The starting design was a nanobody that sat across helices and strands of a DUF3343 domain-containing protein from Clostridium, engaging it through its CDRs and part of its framework. All structures and binding outcomes described here were computed, and none was measured.

Target sequence: MAYYNNDNKEYIVVFQSYNGAIYLYNKLLRERCKAEIISTPCRISAGCTQSIKFKCEYMDIVQKNLKLYNIPIKGIYEIVKSNKRFNYVKIM

Starting nanobody: QVQLQESGGGLVQPGGSLRLSCAASGTTISNRIMGWYRQAPGKERELVASINGSNQKFYAESVEGRFTISRDNVKNTLYLQMNSLKPEDTAMYYCRDFKYNSWGQGTQVTVSS

The two are predicted to dock like this:
């Protein structure tokens, strides 16, 4: 059986460049994608960088814009609640 | 609705090979990020490999060089070729669609002499 009640599943795009998050964010606004600029979690990257957090329903839109505009990324991470805390698991 | 069905598991000796299949219905996987996970008894489910619509691939360090993820867009099927299998690879293997957060029912892989 398939479950659909995980619409709260969230992902983070981490960028190679300092300005990647705001650049992608502006593209996503034009497509009505509800994405959020966040500080990149320290566990993922040691810099003071920004990332984009988004819900799973927007995965296709995010992937499309990353490809269309050739935006270099360090990876895409899943936000996973496991037992007593959140973890970040690289999925791409 | 999205349905994923794994197959191809079984019992194999160390050093052997298996190819897992995940047939998808209710969606086209050709441009999707898809993944294979595994769960050994008493352990958490872990990502083994993933592939996106541009055929970029990601592998867990423990399987890099031994496993290959691929996709057949005509058959709408995801594959995991597993070579040089070890007892540590013994687990239930699941495929996953990251957009819909959908999972299959799993297929058992047992590596034992």
């Amino acid at each position: 059986m398939a479950y659909y009640n995980n619409d709260n599943k969230e992902y983070i795009v981490v960028f190679q460049s300092y300005n990647g998050a705001i650049y992608l964010y502006n593209k996503l606004l034009r497509e009505r994608c509800k994405a959020e600029i966040i500080s990149t979690p320290c566990r993922i990257s040691a810099g003071c960088t920004q990332s984009i957090k988004f819900k799973c329903e927007y995965m296709d839109i995010v992937q499309k814009n990353l490809k269309l505009y050739n935006i270099p990324i360090k990876g895409i991470y899943e936000i996973v609640k496991s037992n007593k805390r959140f973890n970040y698991v690289k999925i791409m | 609705q999205v349905q994923l069905q794994e197959s191809g598991g079984g019992l194999v000796q160390p050093g052997g090979s298996l190819r897992l299949s995940c047939a998808a219905s209710g969606t086209t996987i050709s441009n999707r990020i898809m993944g294979w996970y595994r769960q050994a008894p008493g352990k958490e489910r872990e990502l083994v490999a993933s592939i996106n619509g541009s055929n970029q691939k990601f592998y867990a360090e423990s399987v890099e060089g031994r496993f290959t993820i691929s996709r057949d867009n005509v058959k709408n099927t995801l594959y995991l070729q597993m070579n040089s299998l070890k007892p540590e690879d013994t687990a239930m293997y699941y495929c996953r669609d990251f957009k819909y957060n959908s999972w299959g029912q799993g297929t058992q892989v047992t590596v034992s002499s």

Residues are numbered sequentially along each chain, not by an antibody scheme, and all mutations were in the binder. Its Ile33, Leu47, Asn52, Phe58 and Phe98 covered a largely hydrophobic surface around target Tyr11, Met59, Ile91 and Met92. Binder Arg32 and Lys99 formed salt bridges with target Asp60, while binder Tyr37 and Arg96 engaged target Glu78. Each round mutated the best design so far, the incumbent, and was judged against it.

In round 1, with Ser50Glu/Phe98Ser, predicted binding got far worse. Ser50 in CDR2 had hydrogen-bonded to the backbone of target Ile91, and Phe98 in CDR3 had rested against target Tyr11 and Ile91. The variant could not be placed reliably. Either burying a carboxylate or removing the ring could have been responsible.

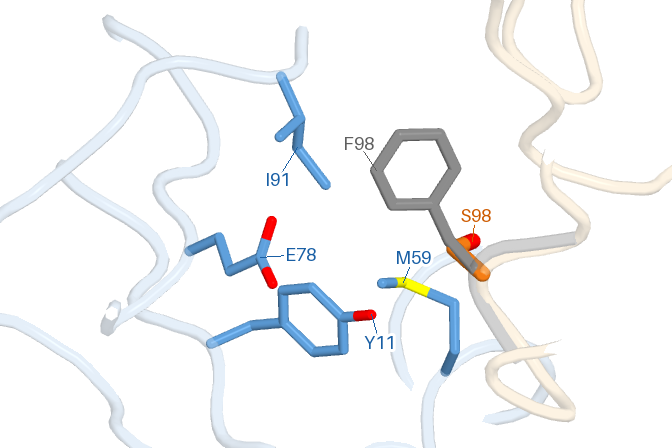
Phe98Ser laid onto the earlier pose, with the old side chain gray, the new one orange, and target Tyr11, Met59, Glu78 and Ile91 blue. These views use one predicted model apiece and draw its polar contacts as dashes; a bond that most other predictions lack is treated as absent in the text.

Phe98Tyr/Asn101Ser, in round 2, seemed to diminish predicted affinity. The binder shifted, bringing Tyr98 against target Ile37 instead of Tyr11 and Ile91, and Ser101 lost the asparagine's contact with target Asn6. Framework contacts with target Glu78 and Ile91 also disappeared. The added hydroxyl may have suited the phenylalanine's site poorly, although its effect was not isolated.

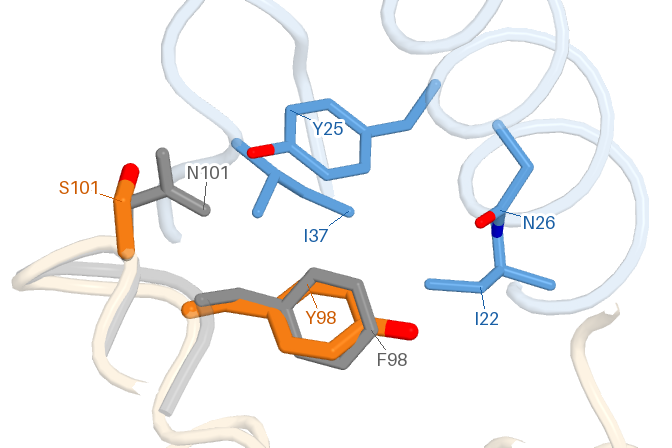
Phe98Tyr/Asn101Ser, with the old binder laid onto the new pose, near target Ile22, Tyr25, Asn26 and Ile37.

The modeled complex of round 3 suggested that Lys99Phe loosened binding. The ring lay against target Glu57 and Asp60, but the salt bridge to Asp60 was gone. A nonpolar group probably offered these acidic residues little in return for the water it displaced.

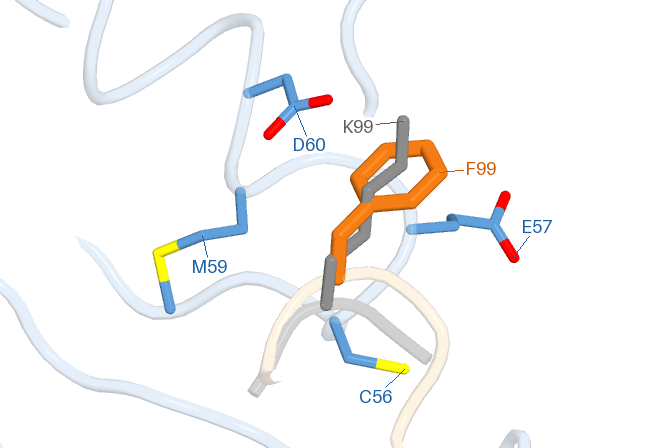
Lys99Phe beside target Cys56, Glu57, Met59 and Asp60.

When it came to Phe58Lys in round 4, predicted binding became far weaker. This CDR2 ring had covered target Lys90, Ile91 and Met92, and no dependable pose emerged without it. Lysine presumably fitted badly because it brought positive charge to a hydrophobic patch beside the target's own lysine.

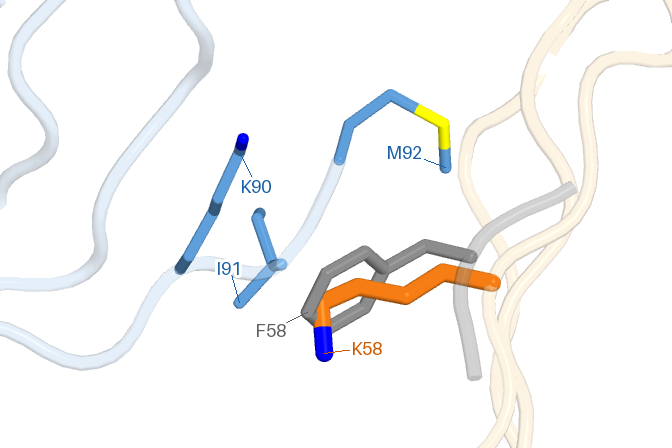
Phe58Lys with target Lys90, Ile91 and Met92.

Phe98Tyr/Lys99Trp, in round 5, appeared to reduce computed affinity sharply. The binder's position became uncertain. The pair altered the ring lying against target Tyr11 and replaced the salt bridge to target Asp60 with a bulky aromatic group, so both mutations resembled earlier unfavorable ones.

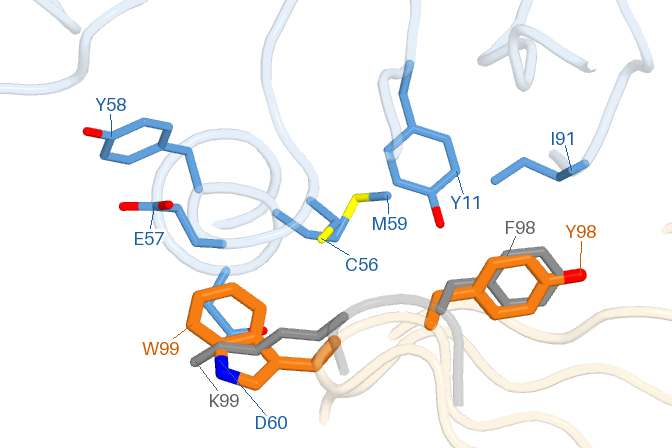
Phe98Tyr/Lys99Trp laid onto the earlier pose, near target Tyr11, Glu57, Met59, Asp60 and Ile91.

In round 6, the model indicated that Lys99Ser tightened binding, and the variant became the incumbent. Serine exchanged the salt bridge for a hydrogen bond to target Asp60 and also touched target Met59, although binder Tyr37 lost its bond to target Glu78. Taken with Lys99Phe, this implied that the position needed no positive charge and was well served by a small polar group.

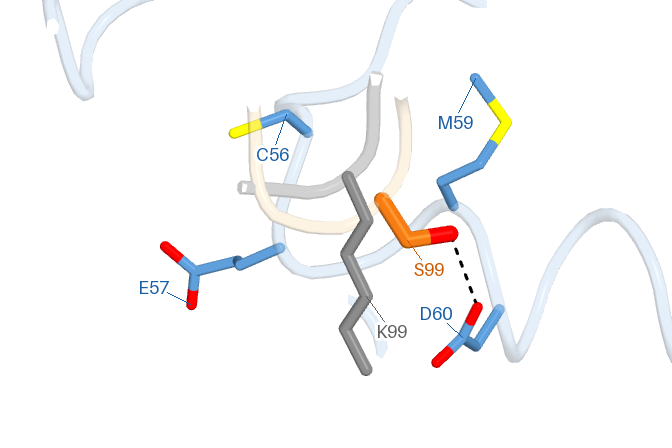
Lys99Ser beside target Cys56, Glu57, Met59 and Asp60.

With Ser50Lys in round 7, expected binding deteriorated greatly. Serine had reached the backbone of target Ile91, whereas the lysine variant had no credible placement. Long residues of both charges had now fared badly here, the glutamate as part of a pair, which pointed to limited room near the target strand.

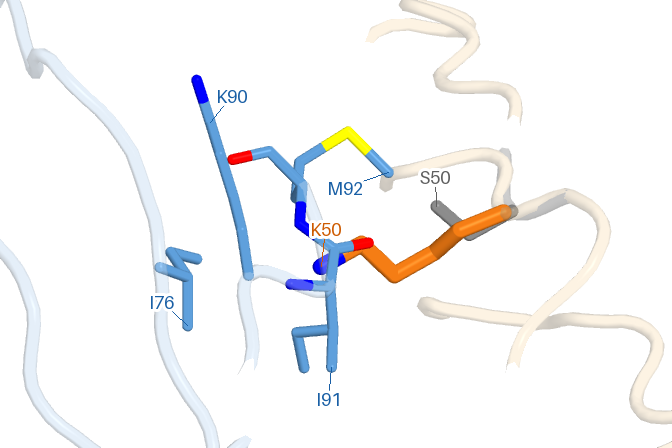
Ser50Lys laid onto the earlier pose, with target Ile76, Lys90, Ile91 and Met92.

Arg32Ser/Arg96Gln, in round 8, seemed to cost much of the predicted affinity. It removed the salt bridges from binder Arg32 to target Asp60 and from binder Arg96 to target Glu78, and the complex was left poorly defined. Any relief of repulsion between Arg96 and target Lys9 was apparently outweighed, though the two losses could not be separated.

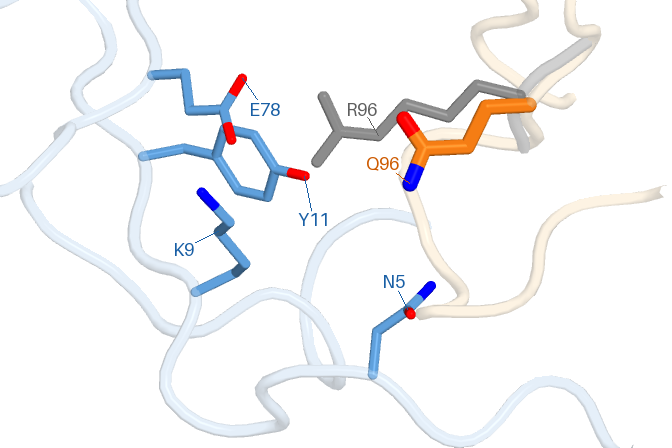
Arg96Gln laid onto the earlier pose, with target Asn5, Lys9, Tyr11 and Glu78.

Modeling in round 9 suggested that Phe58Leu/Tyr100Phe loosened binding severely. The binder adopted a different pose, with Leu58 against target Asn19 and Ile22, away from the strand that Phe58 had covered. Binder Tyr100 had only grazed target Asp60, and Phe100 found no consistent partner. These contacts did not reveal which mutation drove the move.

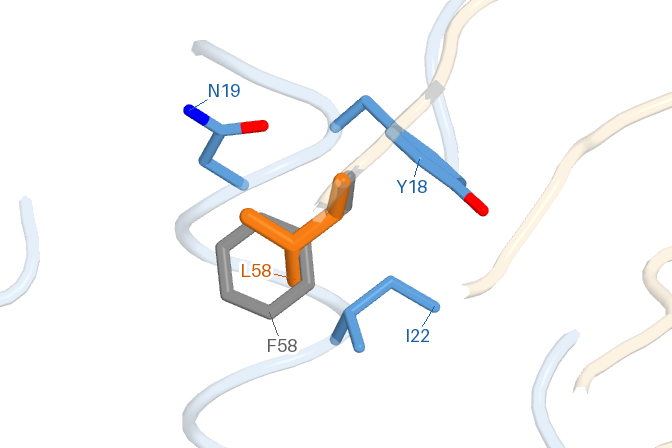
Phe58Leu, with the old binder laid onto the new pose, near target Tyr18, Asn19 and Ile22.

As for Phe58Tyr in round 10, predicted binding stayed about where it was, and the incumbent was retained. Tyrosine still lay against target Lys90 and Met92, though no longer Ile91. Keeping the aromatic ring apparently preserved enough of the packing.

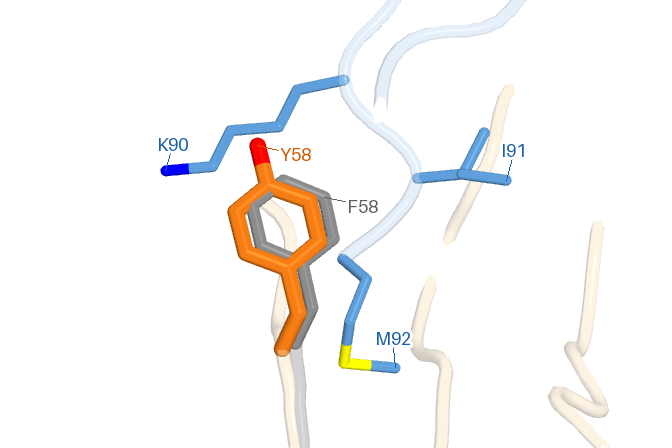
Phe58Tyr with target Lys90, Ile91 and Met92.

Gly53Leu/Tyr100Ser, in round 11, seemed to enhance predicted affinity, and both mutations were carried forward. Gly53 in CDR2 had scarcely reached target Lys67, whereas leucine settled against Gln63 and Lys67 on the target helix. Ser100 only brushed target Tyr4 and Cys56. The new packing was a plausible source of the gain, since glutamine and lysine have aliphatic stems that leucine can cover, but removing the tyrosine may also have helped.

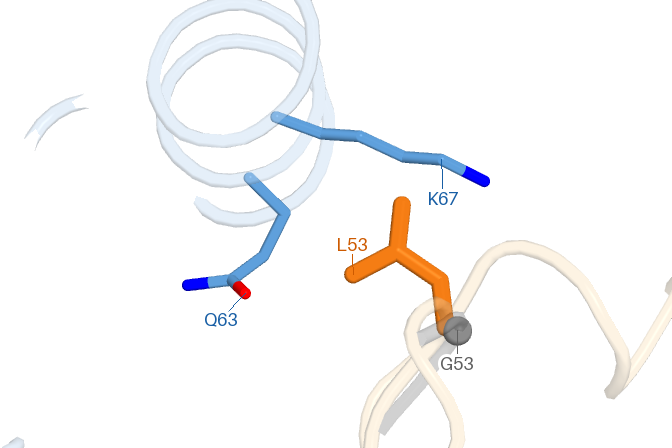
Gly53Leu beside target Gln63 and Lys67.

The modeled complex of round 12 suggested that Arg32Lys/Ile33Leu tightened binding, and this CDR1 pair entered the incumbent. Lys32 kept the salt bridge to target Asp60. Leu33 retained the contacts with target Met59 and Gln63 and extended to Ile91 and Met92, spanning helix and strand. Target Met59 also gained contact with binder Phe98 and lost it with Ser99, while binder Asp97 came near the like-charged target Asp60. Leucine, which branches farther from the backbone than isoleucine, may have filled the space better, although neither mutation was tested alone.

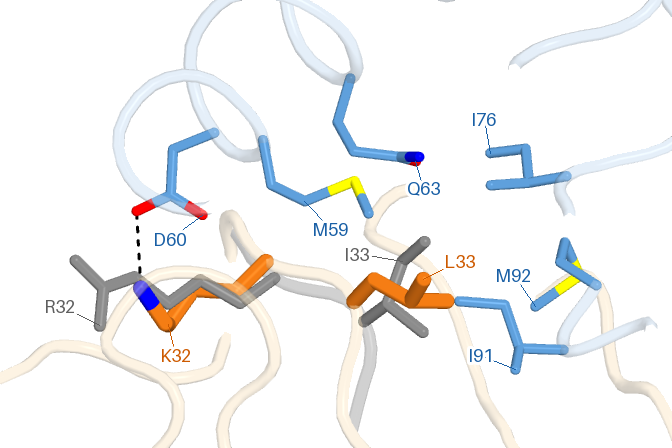
Arg32Lys/Ile33Leu with target Met59, Asp60, Gln63, Ile91 and Met92.

With Leu53Lys/Ser99Gln in round 13, computed binding got much worse. No trustworthy pose replaced the one in which Leu53 met the target helix and Ser99 bonded to target Asp60. Lys53 may have been repelled by target Lys67, and glutamine may have been too long to reproduce the serine's bond.

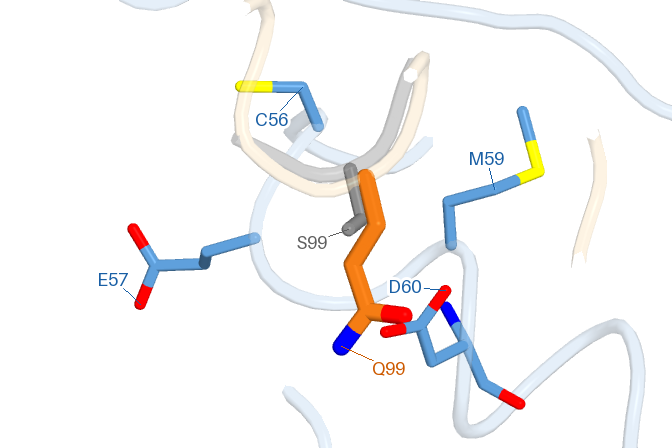
Ser99Gln laid onto the earlier pose, with target Cys56, Glu57, Met59 and Asp60.

Phe58Leu, alone in round 14, seemed to leave predicted affinity intact and was not adopted. Leucine maintained contact with target Lys90, Ile91 and Met92, so hydrophobic bulk apparently sufficed without aromaticity. This cast suspicion on Tyr100Phe, or on the combination, in round 9, although the incumbent had changed in the meantime.

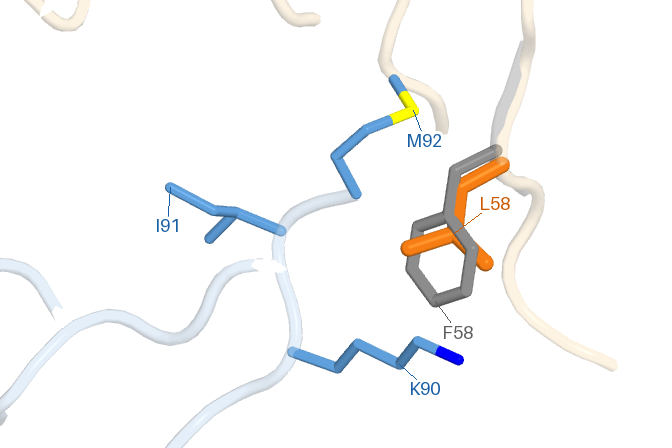
Phe58Leu with target Lys90, Ile91 and Met92.

In round 15, the model suggested that Phe98Leu loosened binding. Leu98 kept the backbone hydrogen bond to target Tyr11 and the packing against Tyr11 and Ile91, but fell short of target Met59. Binder Leu33 also lost touch with target Met92. The smaller side chain probably filled this site less completely than the ring.

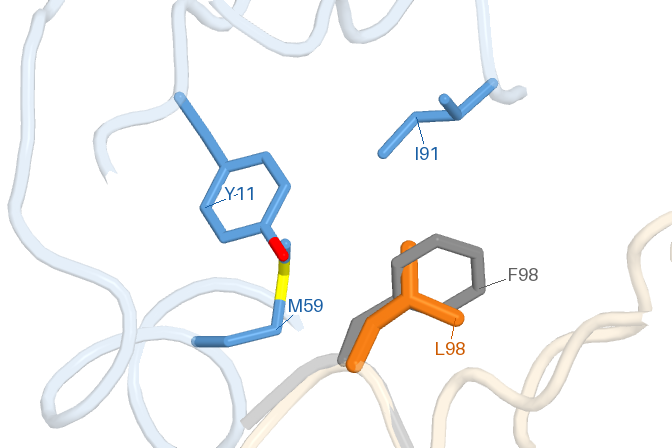
Phe98Leu with target Tyr11, Met59 and Ile91.

When it came to Asn52Ser/Phe98Val in round 16, predicted binding fell steeply. Ser52 still touched target Met92, but Val98 retained only its packing against target Tyr11, losing the backbone hydrogen bond along with target Met59 and Ile91. That was consistent with a growing penalty as position 98 shrank, though a contribution from Asn52Ser could not be excluded.

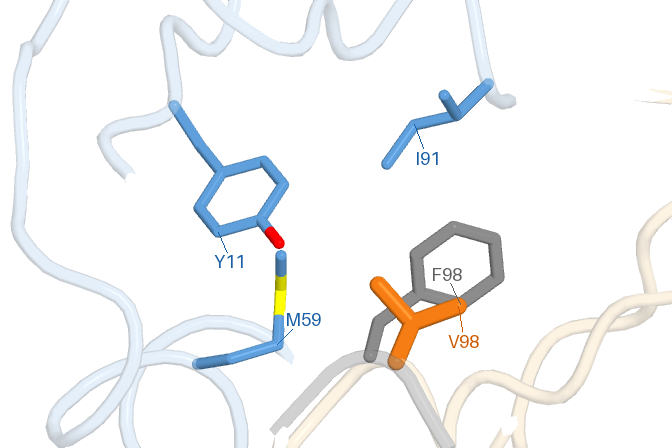
Phe98Val with target Tyr11, Met59 and Ile91.

Leu33Arg/Ile51Asn, in round 17, appeared to diminish expected affinity greatly. The variant had no well-defined pose. Arginine introduced a long, charged side chain where Leu33 had nestled among target Met59, Ile91 and Met92. Ile51 had made only marginal contact with target Met92, so any harm from replacing it may have arisen within the nanobody's own fold.

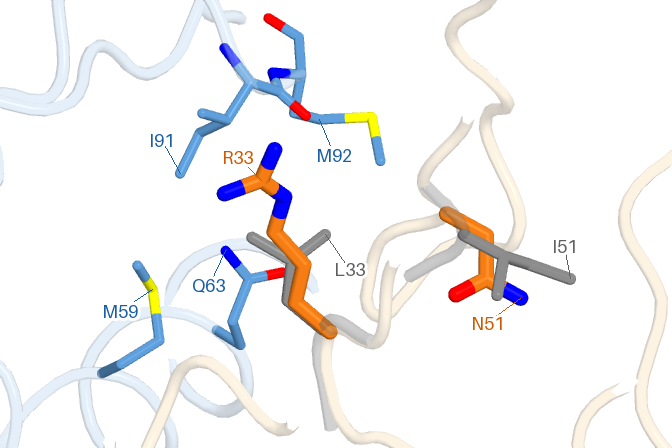
Leu33Arg/Ile51Asn laid onto the earlier pose, with target Met59, Gln63, Ile91 and Met92.

The modeled complex of round 18 suggested that Leu53Val/Ser99Asn did not appreciably change binding, and the incumbent stood. Valine still met target Gln63 and Lys67. Asn99 lay against target Glu57, Met59 and Asp60 and hydrogen-bonded to the backbone of Met59 and Asp60, while binder Arg96 lost a hydrogen bond to target Tyr11. The pair conserved the chemical character of both positions, which may explain why it was tolerated.

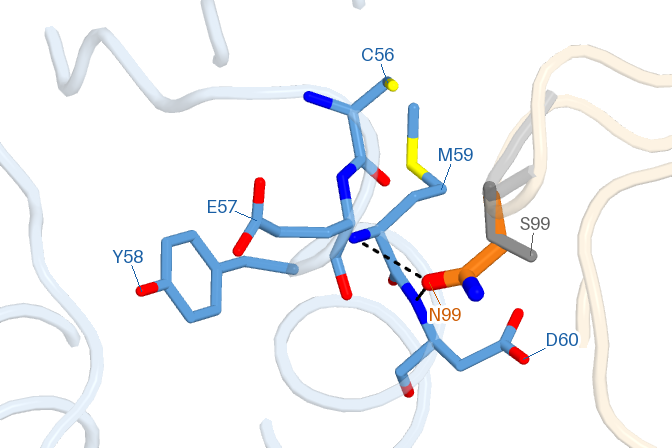
Ser99Asn beside target Glu57, Met59 and Asp60.

With Leu33Asn/Phe98Glu in round 19, predicted binding became far poorer. Both original side chains had covered target Met59 and Ile91, and the variant could not be positioned with any certainty. An amide and a carboxylate would presumably be costly to bury against that nonpolar surface.

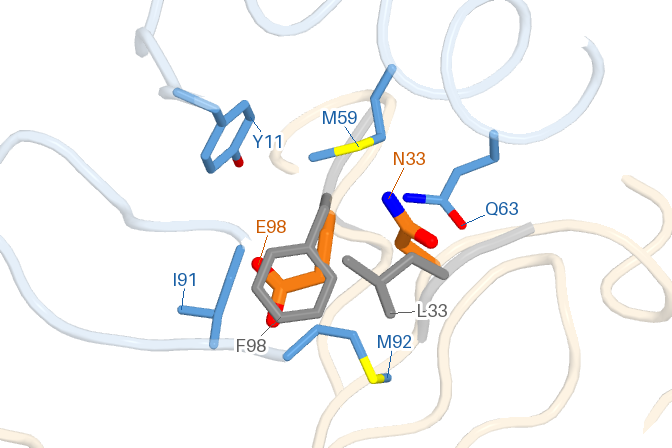
Leu33Asn/Phe98Glu laid onto the earlier pose, with target Tyr11, Met59, Gln63, Ile91 and Met92.

The best design overall was therefore that of round 12, carrying Arg32Lys/Ile33Leu/Gly53Leu/Lys99Ser/Tyr100Ser. Its interface was modeled with confidence, and it was predicted to bind far better than the starting nanobody.

Final sequence: QVQLQESGGGLVQPGGSLRLSCAASGTTISNKLMGWYRQAPGKERELVASINLSNQKFYAESVEGRFTISRDNVKNTLYLQMNSLKPEDTAMYYCRDFSSNSWGQGTQVTVSS

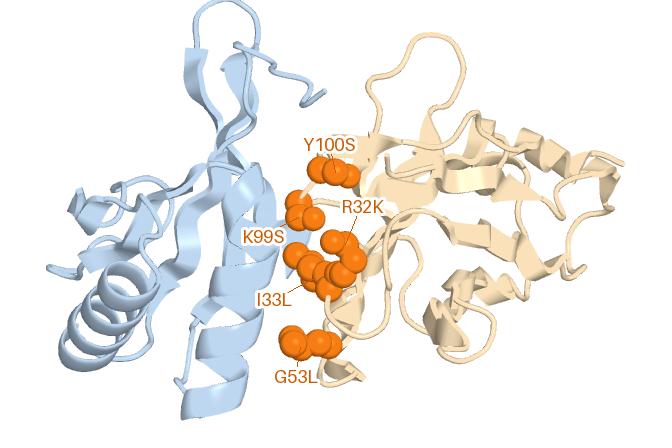
The whole final complex, with the target pale blue, the binder pale orange, and side chains that differ from the start as orange spheres.

Taken together, the predictions favored a binder that covered target Tyr11, Met59, Ile91 and Met92 with well-fitted hydrophobic side chains. Phenylalanine was preferred at binder position 98, where every variant with a replacement fared worse, and leucine at 33 linked the target's helix and strand. Position 58 accepted phenylalanine, tyrosine or, as a single mutation, leucine. An aliphatic residue at 53 extended the interface over target Gln63 and Lys67.

Around this core, the predictions favored serine at binder position 50 for the backbone of target Ile91, a basic residue at 32 for target Asp60, arginine at 96 for target Glu78, and a small hydrogen-bonding residue at 99. They disfavored designs with charge at 33, 50, 53, 58 or 98, an aromatic ring at 99, or the loss of the salt bridges from 32 and 96 together, although several of these warnings rested only on paired mutations.